Fitting a minibinder to a loop-rich site on Q8LAR0

This site on the target protein, UniProt Q8LAR0, asks a binder to cover a patch of aromatic rings and proline while accommodating the charged side chains and exposed backbone of the surrounding loops. Burying the patch is favorable, but burying polar groups without partners is costly. Our 92-residue minibinder meets this surface with two helices. All structures and binding outcomes here are computed, not measured at the bench.

The target sequence: FNDGLLPNGDFELGPRHSDMKGTQVINITAIPNWELSGFVEYIPSGHKQGDMILVVPKGAFAVRLGNEASIKQKISVKKGSYYSITFSAARTCAQDERLNVSVAPHHAVMPIQTVYSSSGWDLYSWAFKAQSDYADIVIHNPGVEEDPACGPLIDGVAMRALFPPRPTNKNILKNGGFEEGPWVLPNISSGVLIPPNSIDDHSPLPGWMVESLKAVKYIDSDHFSVPQGRRAVELVAGKESAVAQVVRTIPGKTYVLSFSVGDASNACAGSMIVEAFAGKDTIKVPYESKGKGGFKRSSLRFVAVSSRTRVMFYSTFYAMRNDDFSSLCGPVIDDVKLLSARRP

The starting binder: SKVTIRIEITVPDPETAEKYAEELKEFIEWLAELLGLEVEIEVEVRGDTVIVTIKIKGDPEEVEYLVKLLEMWLEELAKKLGGRVEVEVERE

Modelled complex:
Amino acid sequence: FNDGLLPNGDFELGPRHSDMKGTQVINITAIPNWELSGFVEYIPSGHKQGDMILVVPKGAFAVRLGNEASIKQKISVKKGSYYSITFSAARTCAQDERLNVSVAPHHAVMPIQTVYSSSGWDLYSWAFKAQSDYADIVIHNPGVEEDPACGPLIDGVAMRALFPPRPTNKNILKNGGFEEGPWVLPNISSGVLIPPNSIDDHSPLPGWMVESLKAVKYIDSDHFSVPQGRRAVELVAGKESAVAQVVRTIPGKTYVLSFSVGDASNACAGSMIVEAFAGKDTIKVPYESKGKGGFKRSSLRFVAVSSRTRVMFYSTFYAMRNDDFSSLCGPVIDDVKLLSARRP
Amino acid sequence: SKVTIRIEITVPDPETAEKYAEELKEFIEWLAELLGLEVEIEVEVRGDTVIVTIKIKGDPEEVEYLVKLLEMWLEELAKKLGGRVEVEVERE
Repeated sequence: FNDGLLPNGDFELGPRHSDMKGTQVINITAIPNWELSGFVEYIPSGHKQGDMILVVPKGAFAVRLGNEASIKQKISVKKGSYYSITFSAARTCAQDERLNVSVAPHHAVMPIQTVYSSSGWDLYSWAFKAQSDYADIVIHNPGVEEDPACGPLIDGVAMRALFPPRPTNKNILKNGGFEEGPWVLPNISSGVLIPPNSIDDHSPLPGWMVESLKAVKYIDSDHFSVPQGRRAVELVAGKESAVAQVVRTIPGKTYVLSFSVGDASNACAGSMIVEAFAGKDTIKVPYESKGKGGFKRSSLRFVAVSSRTRVMFYSTFYAMRNDDFSSLCGPVIDDVKLLSARRP
Repeated sequence: SKVTIRIEITVPDPETAEKYAEELKEFIEWLAELLGLEVEIEVEVRGDTVIVTIKIKGDPEEVEYLVKLLEMWLEELAKKLGGRVEVEVERE
């Protein structure tokens, strides 16, 4: 497997006309590389259905998963390795649309929400551990509506191998720069949602767990302002947003947690506060954002009381972007380091 | 509104050209049917090159939509086939 779009993951190879009734695909193998079930449509970007215009985020076509519909692809993987799946999705009719993403025995139900971008499309991510040399990737709409075509649009299905966070000699916090994470689709400027942790421990952001009730956003320096390197995390979960990592510490030893707080240059203006925790120790970091990029460094000095210390970043910033008034936004964290202060 | 689109797609070999010529015509006919547009499609295969001439007639918004969709789609298709695409559009 090579990182990036799955074979025909952008659905630009379509079915034959003879396998179509209108936009409905009536042959379960009609879309190259995919096995279909249930009510599936092949949708041209900009296609009008009633009063709705269905614009796809990349290329010319997407797939709509109606009642109980699924798409499946078998992919060669390395047994025991970790992978992230990224896909674009948009709801088309029901307020409570959702998708079940699975690679047996792992799965996650992802609500399709409209508060993260004004286009109605968001990039979702999920992670799994390969149990064999192949993975059957299934995206399924478990919903049933009166209109059998009602259901989410899917596009841009991609996969990336995840590597375990590597320790460094100085920084005991893993993946503090967020450089390891899900696939970022080219030419899509919405960032990638990192979902709240499920029961299975697997995070598409290695070393980090989303501990809020809603997702956070993984952002890249080609489309956003980031404090350091090529990747960062935007804390966008609305009324609360949090990411955390448990690190090994030595009780009684002094440490310094340092980090950047900024904005993504996405018109997210306002008085932001990021709260950083190391165990019971905390610091509140105000950041006055103009939505035009920039950051400041802050630090928290603490004495470890346990062999394991939970490091967490938390935001309650609740605002919409000033340029669309409908997309949630928040502060950016990056360049997180945890170093011994004086000596071992 | 009336638009003529001329598409030249060069693929790795003549057998691939012959295969995709038929499929491309059918697919464009599907899009036109979906949009309620009148189309006349002529397809010619010259070696490893497929030449498609499409005369489109109908509602101006739907014609322009189809033109934009085809331009975007055919560029992606050519990349996947290891080929090249040239598109010329003549509007009246």

The binder's first helix lays Phe27, Trp30, Leu31 and Leu34 across the patch around target Tyr42, Pro44 and Phe61. Its second helix adds Tyr65, Leu69, Met72 and Trp73, with Glu76 and Lys80 near target Asp10. Each design is made from, and compared with, the best so far, which I call the parent sequence.

The first design changes binder tyrosine 20, a first-helix residue with no lasting target contact, to methionine. In the prediction, the binder appears to hold the target about as tightly, so the parent sequence stands. Methionine finds no partner either, which probably explains the indifference.

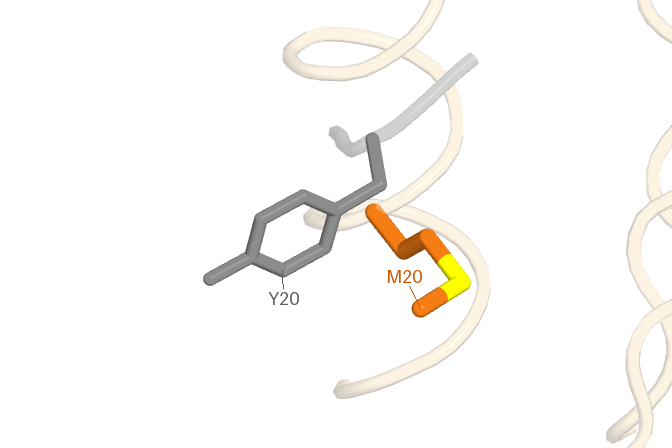
Tyrosine 20 to methionine, with the old side chain gray and the new one orange; target residues, blue in close-ups, are too distant to appear here. Dashes in these pictures mark polar contacts in a single prediction; a bond that most other predictions lack is treated as absent in the text.

The next design changes tyrosine 20 to isoleucine and, on the second helix, glutamate 61 to aspartate. Neither original residue engages the target. This variant is predicted to associate slightly more readily, and it becomes the parent sequence. The new side chains also stay clear of the target, so the contacts do not explain the gain.

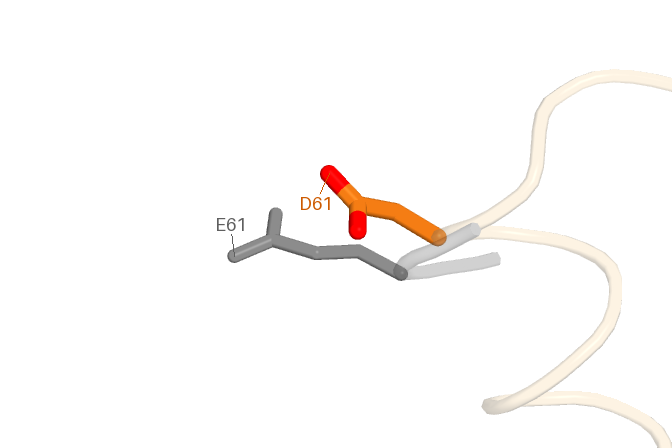
Glutamate 61 to aspartate, with no target residue near enough to draw.

Now phenylalanine 27 goes to tryptophan and leucine 34 to glutamine. The phenylalanine rests on target Tyr42 and Phe61, the leucine on target Gly22, Thr23 and Pro44. Together the changes sharply decrease predicted affinity and are dropped. The binder shifts: its Trp27 leaves the aromatic pair for target Gly14 and His17, its Gln34 hydrogen-bonds to target His47, and its Trp30 and Glu33 lose their hydrogen bonds. Extra bulk, or a polar group in a nonpolar seat, may dislodge the helix, but I cannot separate the two.

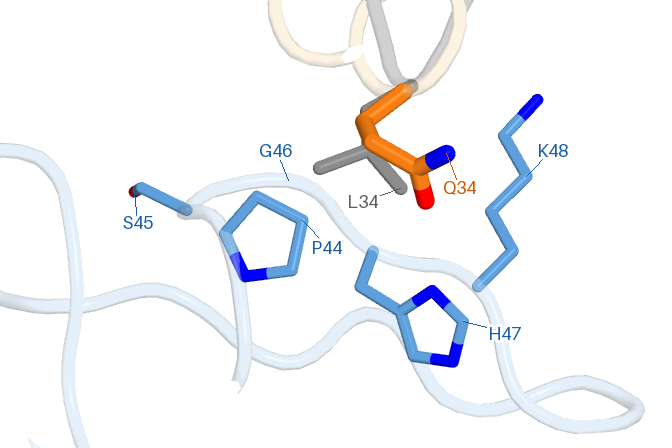
Leucine 34 to glutamine, with the old binder overlaid on the new pose, beside target Pro44, Gly46 and His47.

Another design takes aspartate 61 to glutamate and lysine 68 to tyrosine, both second-helix positions without a steady partner. Affinity is expected to decrease, and the parent sequence stays. Binder Glu61 only grazes target Lys48, and the tyrosine makes no lasting contact, leaving no evident cause at the interface.

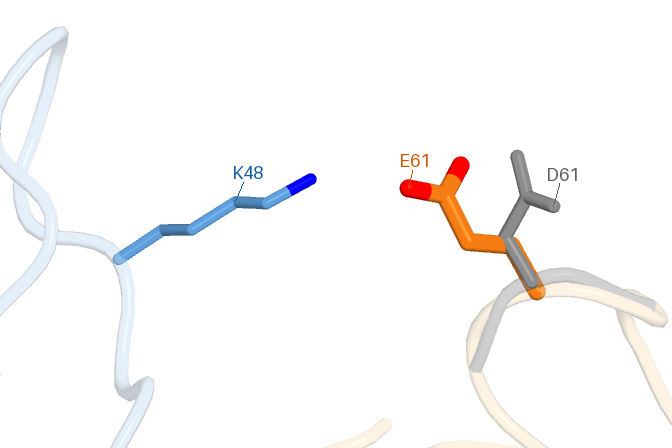
Aspartate 61 to glutamate, near target Lys48.

Aspartate 61 to glutamate is then paired with glutamate 33 to glutamine. In the parent sequence, Glu33 hydrogen-bonds to target His17. Computed affinity is diminished, and neither change is kept. Glutamine preserves the hydrogen bond, so the lost negative charge may matter, although the change at 61 could contribute.

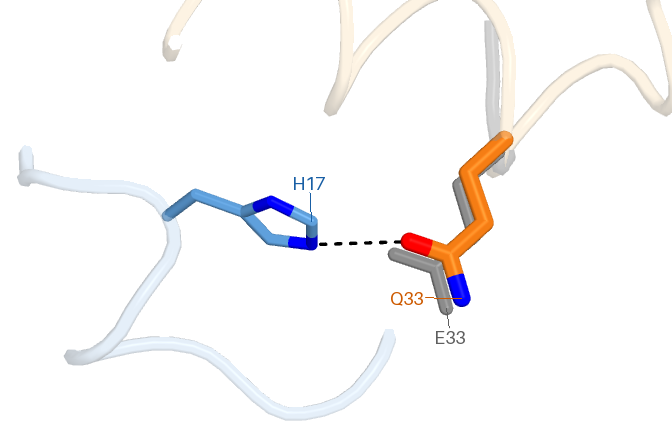
Glutamate 33 to glutamine, beside target His17.

A related design combines aspartate 61 to glutamate with glutamate 33 to aspartate, shortening that same partner of target His17. With these in place, predicted binding stays about level, and the parent sequence is unchanged. Aspartate scarcely reaches the histidine, yet it fares better than glutamine in an otherwise identical binder. I infer that charge counts for more here than the hydrogen bond itself.

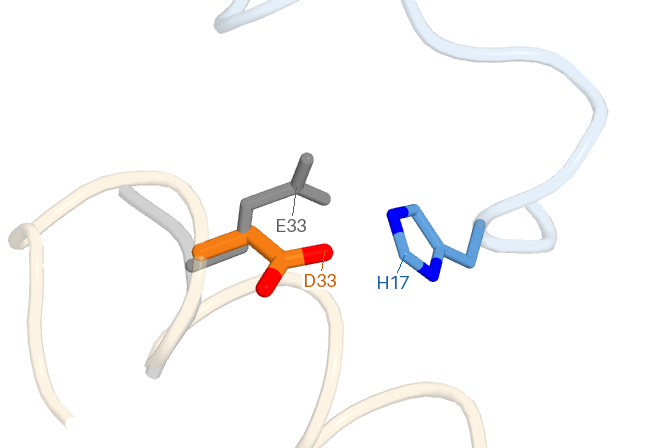
Glutamate 33 to aspartate, beside target His17.

Next, isoleucine 20 goes to tryptophan, again with aspartate 61 to glutamate. Neither outgoing residue has a steady hold on the target. The modelled binder appears to bind slightly more tightly, and both changes carry forward. The tryptophan reaches target Leu13, while the glutamate forms a salt bridge with target Lys48. Either could help, though with Glu61 restored, Trp20 is the only difference from the starting binder. Its large ring plausibly extends the nonpolar interface.

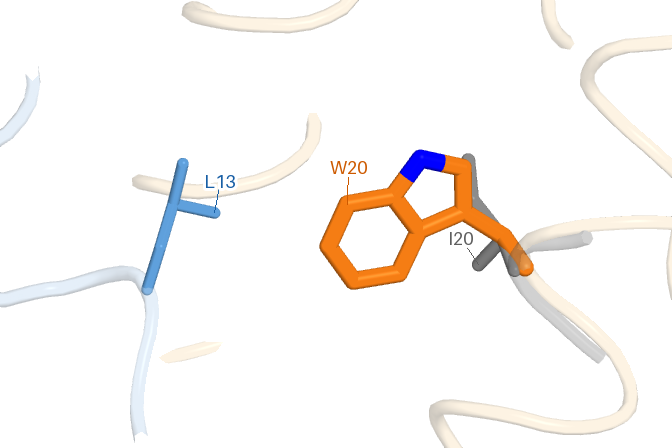
Isoleucine 20 to tryptophan, beside target Leu13.

The following design changes tryptophan 20 to isoleucine and glutamate 76 to aspartate. The tryptophan leans on target Leu13, and the glutamate lies near the like charge of target Asp10. This variant is predicted to associate less readily and is set aside. The leucine contact disappears, and binder Asp76 sits close to both Asp10 and Glu12 of the target. Binder Trp30, Met72 and Lys80 also lose some packing. Added repulsion and a looser fit may share the blame.

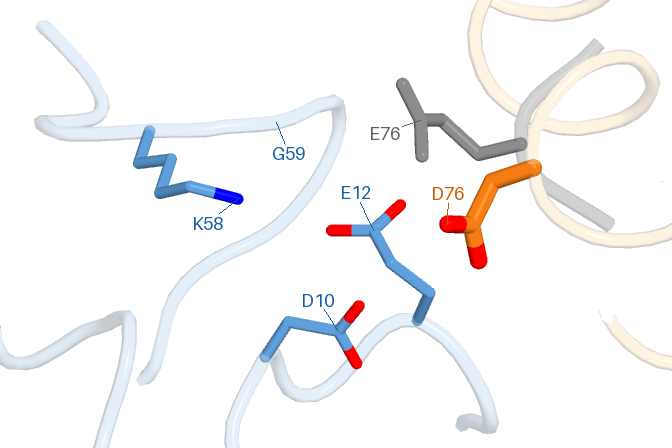
Glutamate 76 to aspartate, among target Asp10, Glu12, Lys58 and Gly59.

Tryptophan 20 to isoleucine is also tried with leucine 34 to methionine, replacing the ring on target Leu13 and the leucine nestled among target Gly22, Thr23, Pro44 and His47. The pair greatly decreases predicted affinity, so the parent sequence stands. The binder cannot be placed reliably, which leaves no new contacts to interpret. A flexible methionine may suit that niche less well than a branched leucine, but this is conjecture.

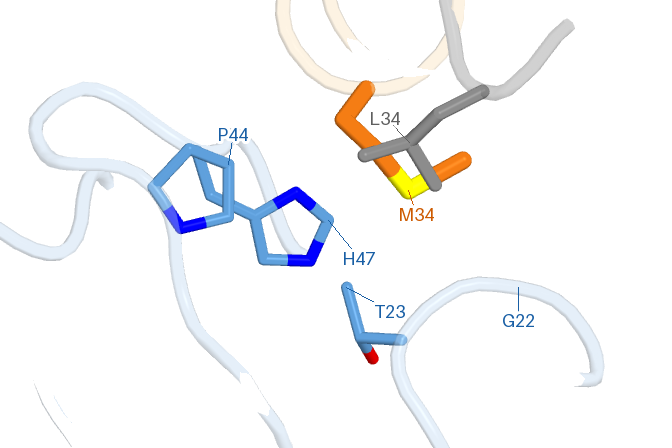
Leucine 34 to methionine, with target Gly22, Thr23, Pro44 and His47.

Then glutamate 26 goes to aspartate and lysine 79 to glutamate. The former only brushes target Arg16 and His17, and the latter has no regular contact. Affinity is expected to increase, and this becomes the parent sequence. Binder Asp26 settles against target His17 and hydrogen-bonds to its backbone, suggesting that the shorter side chain places its carboxylate better. Binder Glu79 stays off the target, though it could act through overall charge or helix stability.

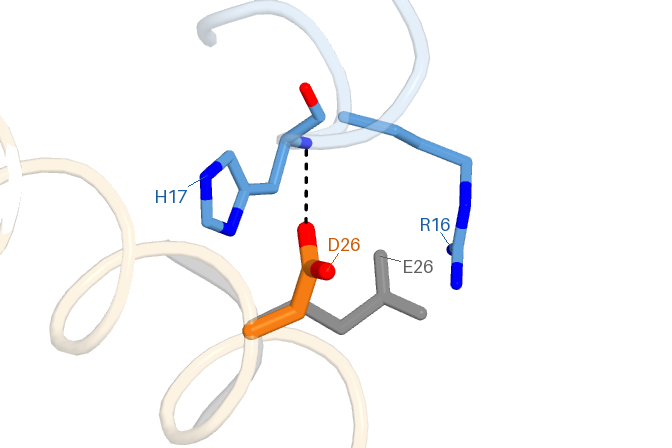
Glutamate 26 to aspartate, beside target Arg16 and His17.

On this background, phenylalanine 27 goes to isoleucine and glutamate 29 to leucine. The ring currently contacts target Gly14, Tyr42 and Phe61, while the glutamate skims target His17. Computed affinity is roughly retained, and the changes are not adopted. Isoleucine keeps only the glycine contact, and leucine remains marginal. Binder Glu23 and Asp26 gain salt bridges to target Arg16, which may offset the lost aromatic packing.

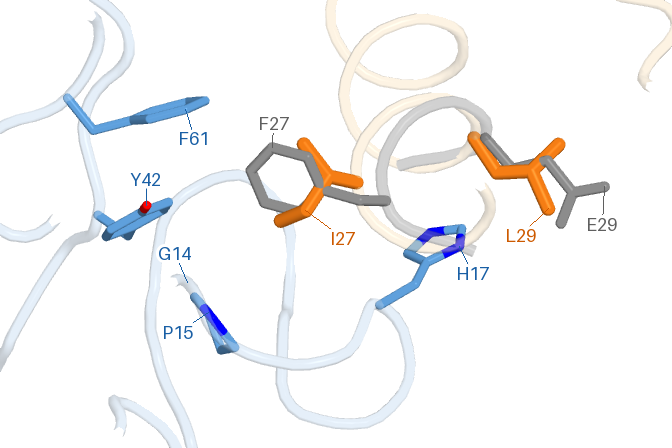
Phenylalanine 27 to isoleucine and glutamate 29 to leucine, with target Gly14, His17, Tyr42 and Phe61.

Phenylalanine 27 to methionine replaces the same ring with no accompanying change. Predicted binding stays about level, and the parent sequence keeps phenylalanine. Methionine touches target Phe61, while binder Glu22 and Asp26 pair with target Arg16. Position 27 therefore seems not to require an aromatic ring.

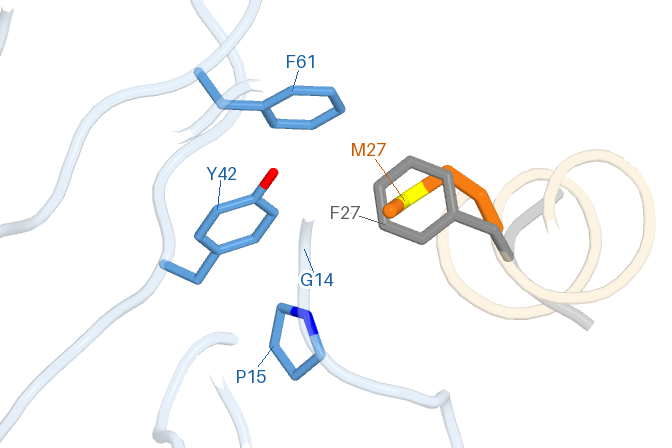
Phenylalanine 27 to methionine, with target Gly14, Pro15, Tyr42 and Phe61.

Another design changes tryptophan 20 to isoleucine, glycine 83 to alanine in a loop, and arginine 84 to lysine in the adjoining strand. Only the tryptophan touches the target, at Leu13. The modelled binder appears to bind about as tightly, and the parent sequence stays. None of the new residues makes steady contact, but binder Asp26 gains a salt bridge to target Arg16. The tryptophan's contribution may be modest, or compensated here.

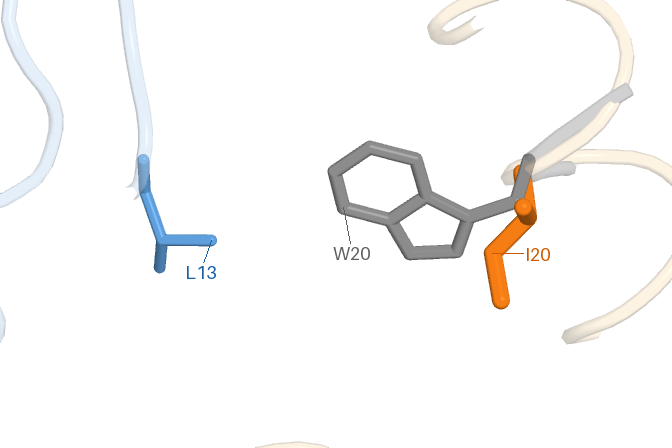
Tryptophan 20 to isoleucine, beside target Leu13.

Tryptophan 20 to isoleucine then comes with aspartate 26 to glutamine and glutamate 79 to lysine. The tryptophan contacts target Leu13, the aspartate holds target His17, and the glutamate has no partner. Predicted binding falls steeply, and the changes are discarded. Binder Gln26 merely grazes target Arg16, His17 and Ser18, the other new residues make no lasting contact, and packing thins along both helices. Since Ile20 is tolerated in the previous design, I suspect the loss of the acid at 26, the charge reversal at 79, or both.

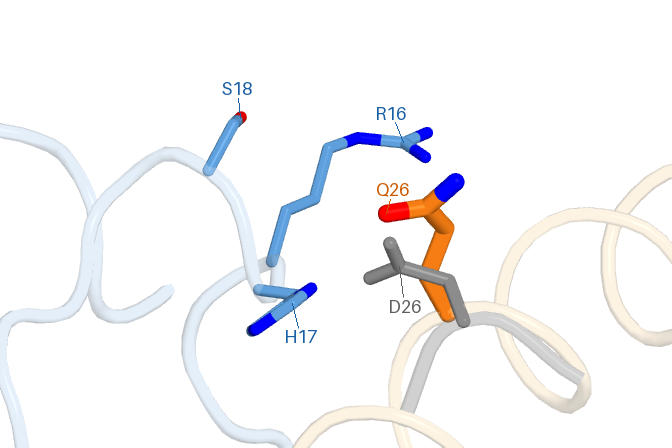
Aspartate 26 to glutamine, near target Arg16, His17 and Ser18.

The best design overall carries tyrosine 20 to tryptophan, glutamate 26 to aspartate and lysine 79 to glutamate, with position 61 back at its original glutamate. It is predicted to bind far better than the starting binder, and its interface is modelled with confidence.

Its sequence: SKVTIRIEITVPDPETAEKWAEELKDFIEWLAELLGLEVEIEVEVRGDTVIVTIKIKGDPEEVEYLVKLLEMWLEELAEKLGGRVEVEVERE

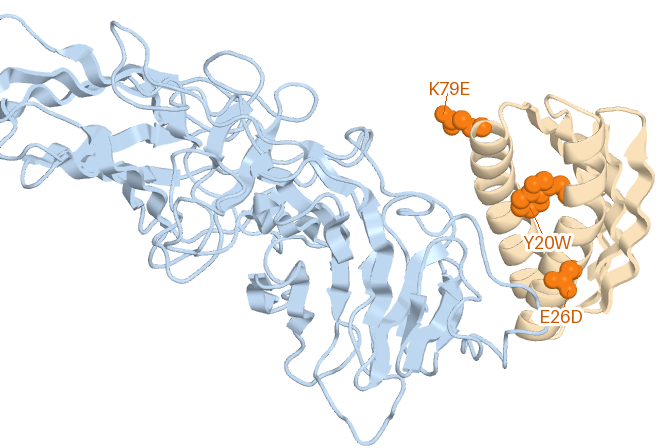
The final complex, with the target pale blue, the binder pale orange and the side chains that differ from the start as orange spheres.

The predictions favor a binder that covers the target's Tyr42, Pro44 and Phe61 patch with Trp30, Leu31, Leu34 and a moderately sized nonpolar residue at 27, where phenylalanine, methionine and isoleucine all serve. On the binder's second helix, Leu69 and Met72 add packing, Tyr65 and Trp73 hydrogen-bond to target backbone, and Lys80 pairs with target Asp10. These second-helix residues, like binder Trp30 and Leu31, are never varied, so their importance rests on modelled contacts alone.

Around that core, the predictions favor acids facing target His17, with aspartate at binder position 26 and either acid at 33. Glutamate at 79 accompanies Asp26 without being tested separately, and tryptophan at 20 seems a small bonus. They argue against glutamine at 26 or 33, tryptophan at 27, glutamine or methionine at 34, and aspartate at 76, with the caution that each of these appears only alongside other changes.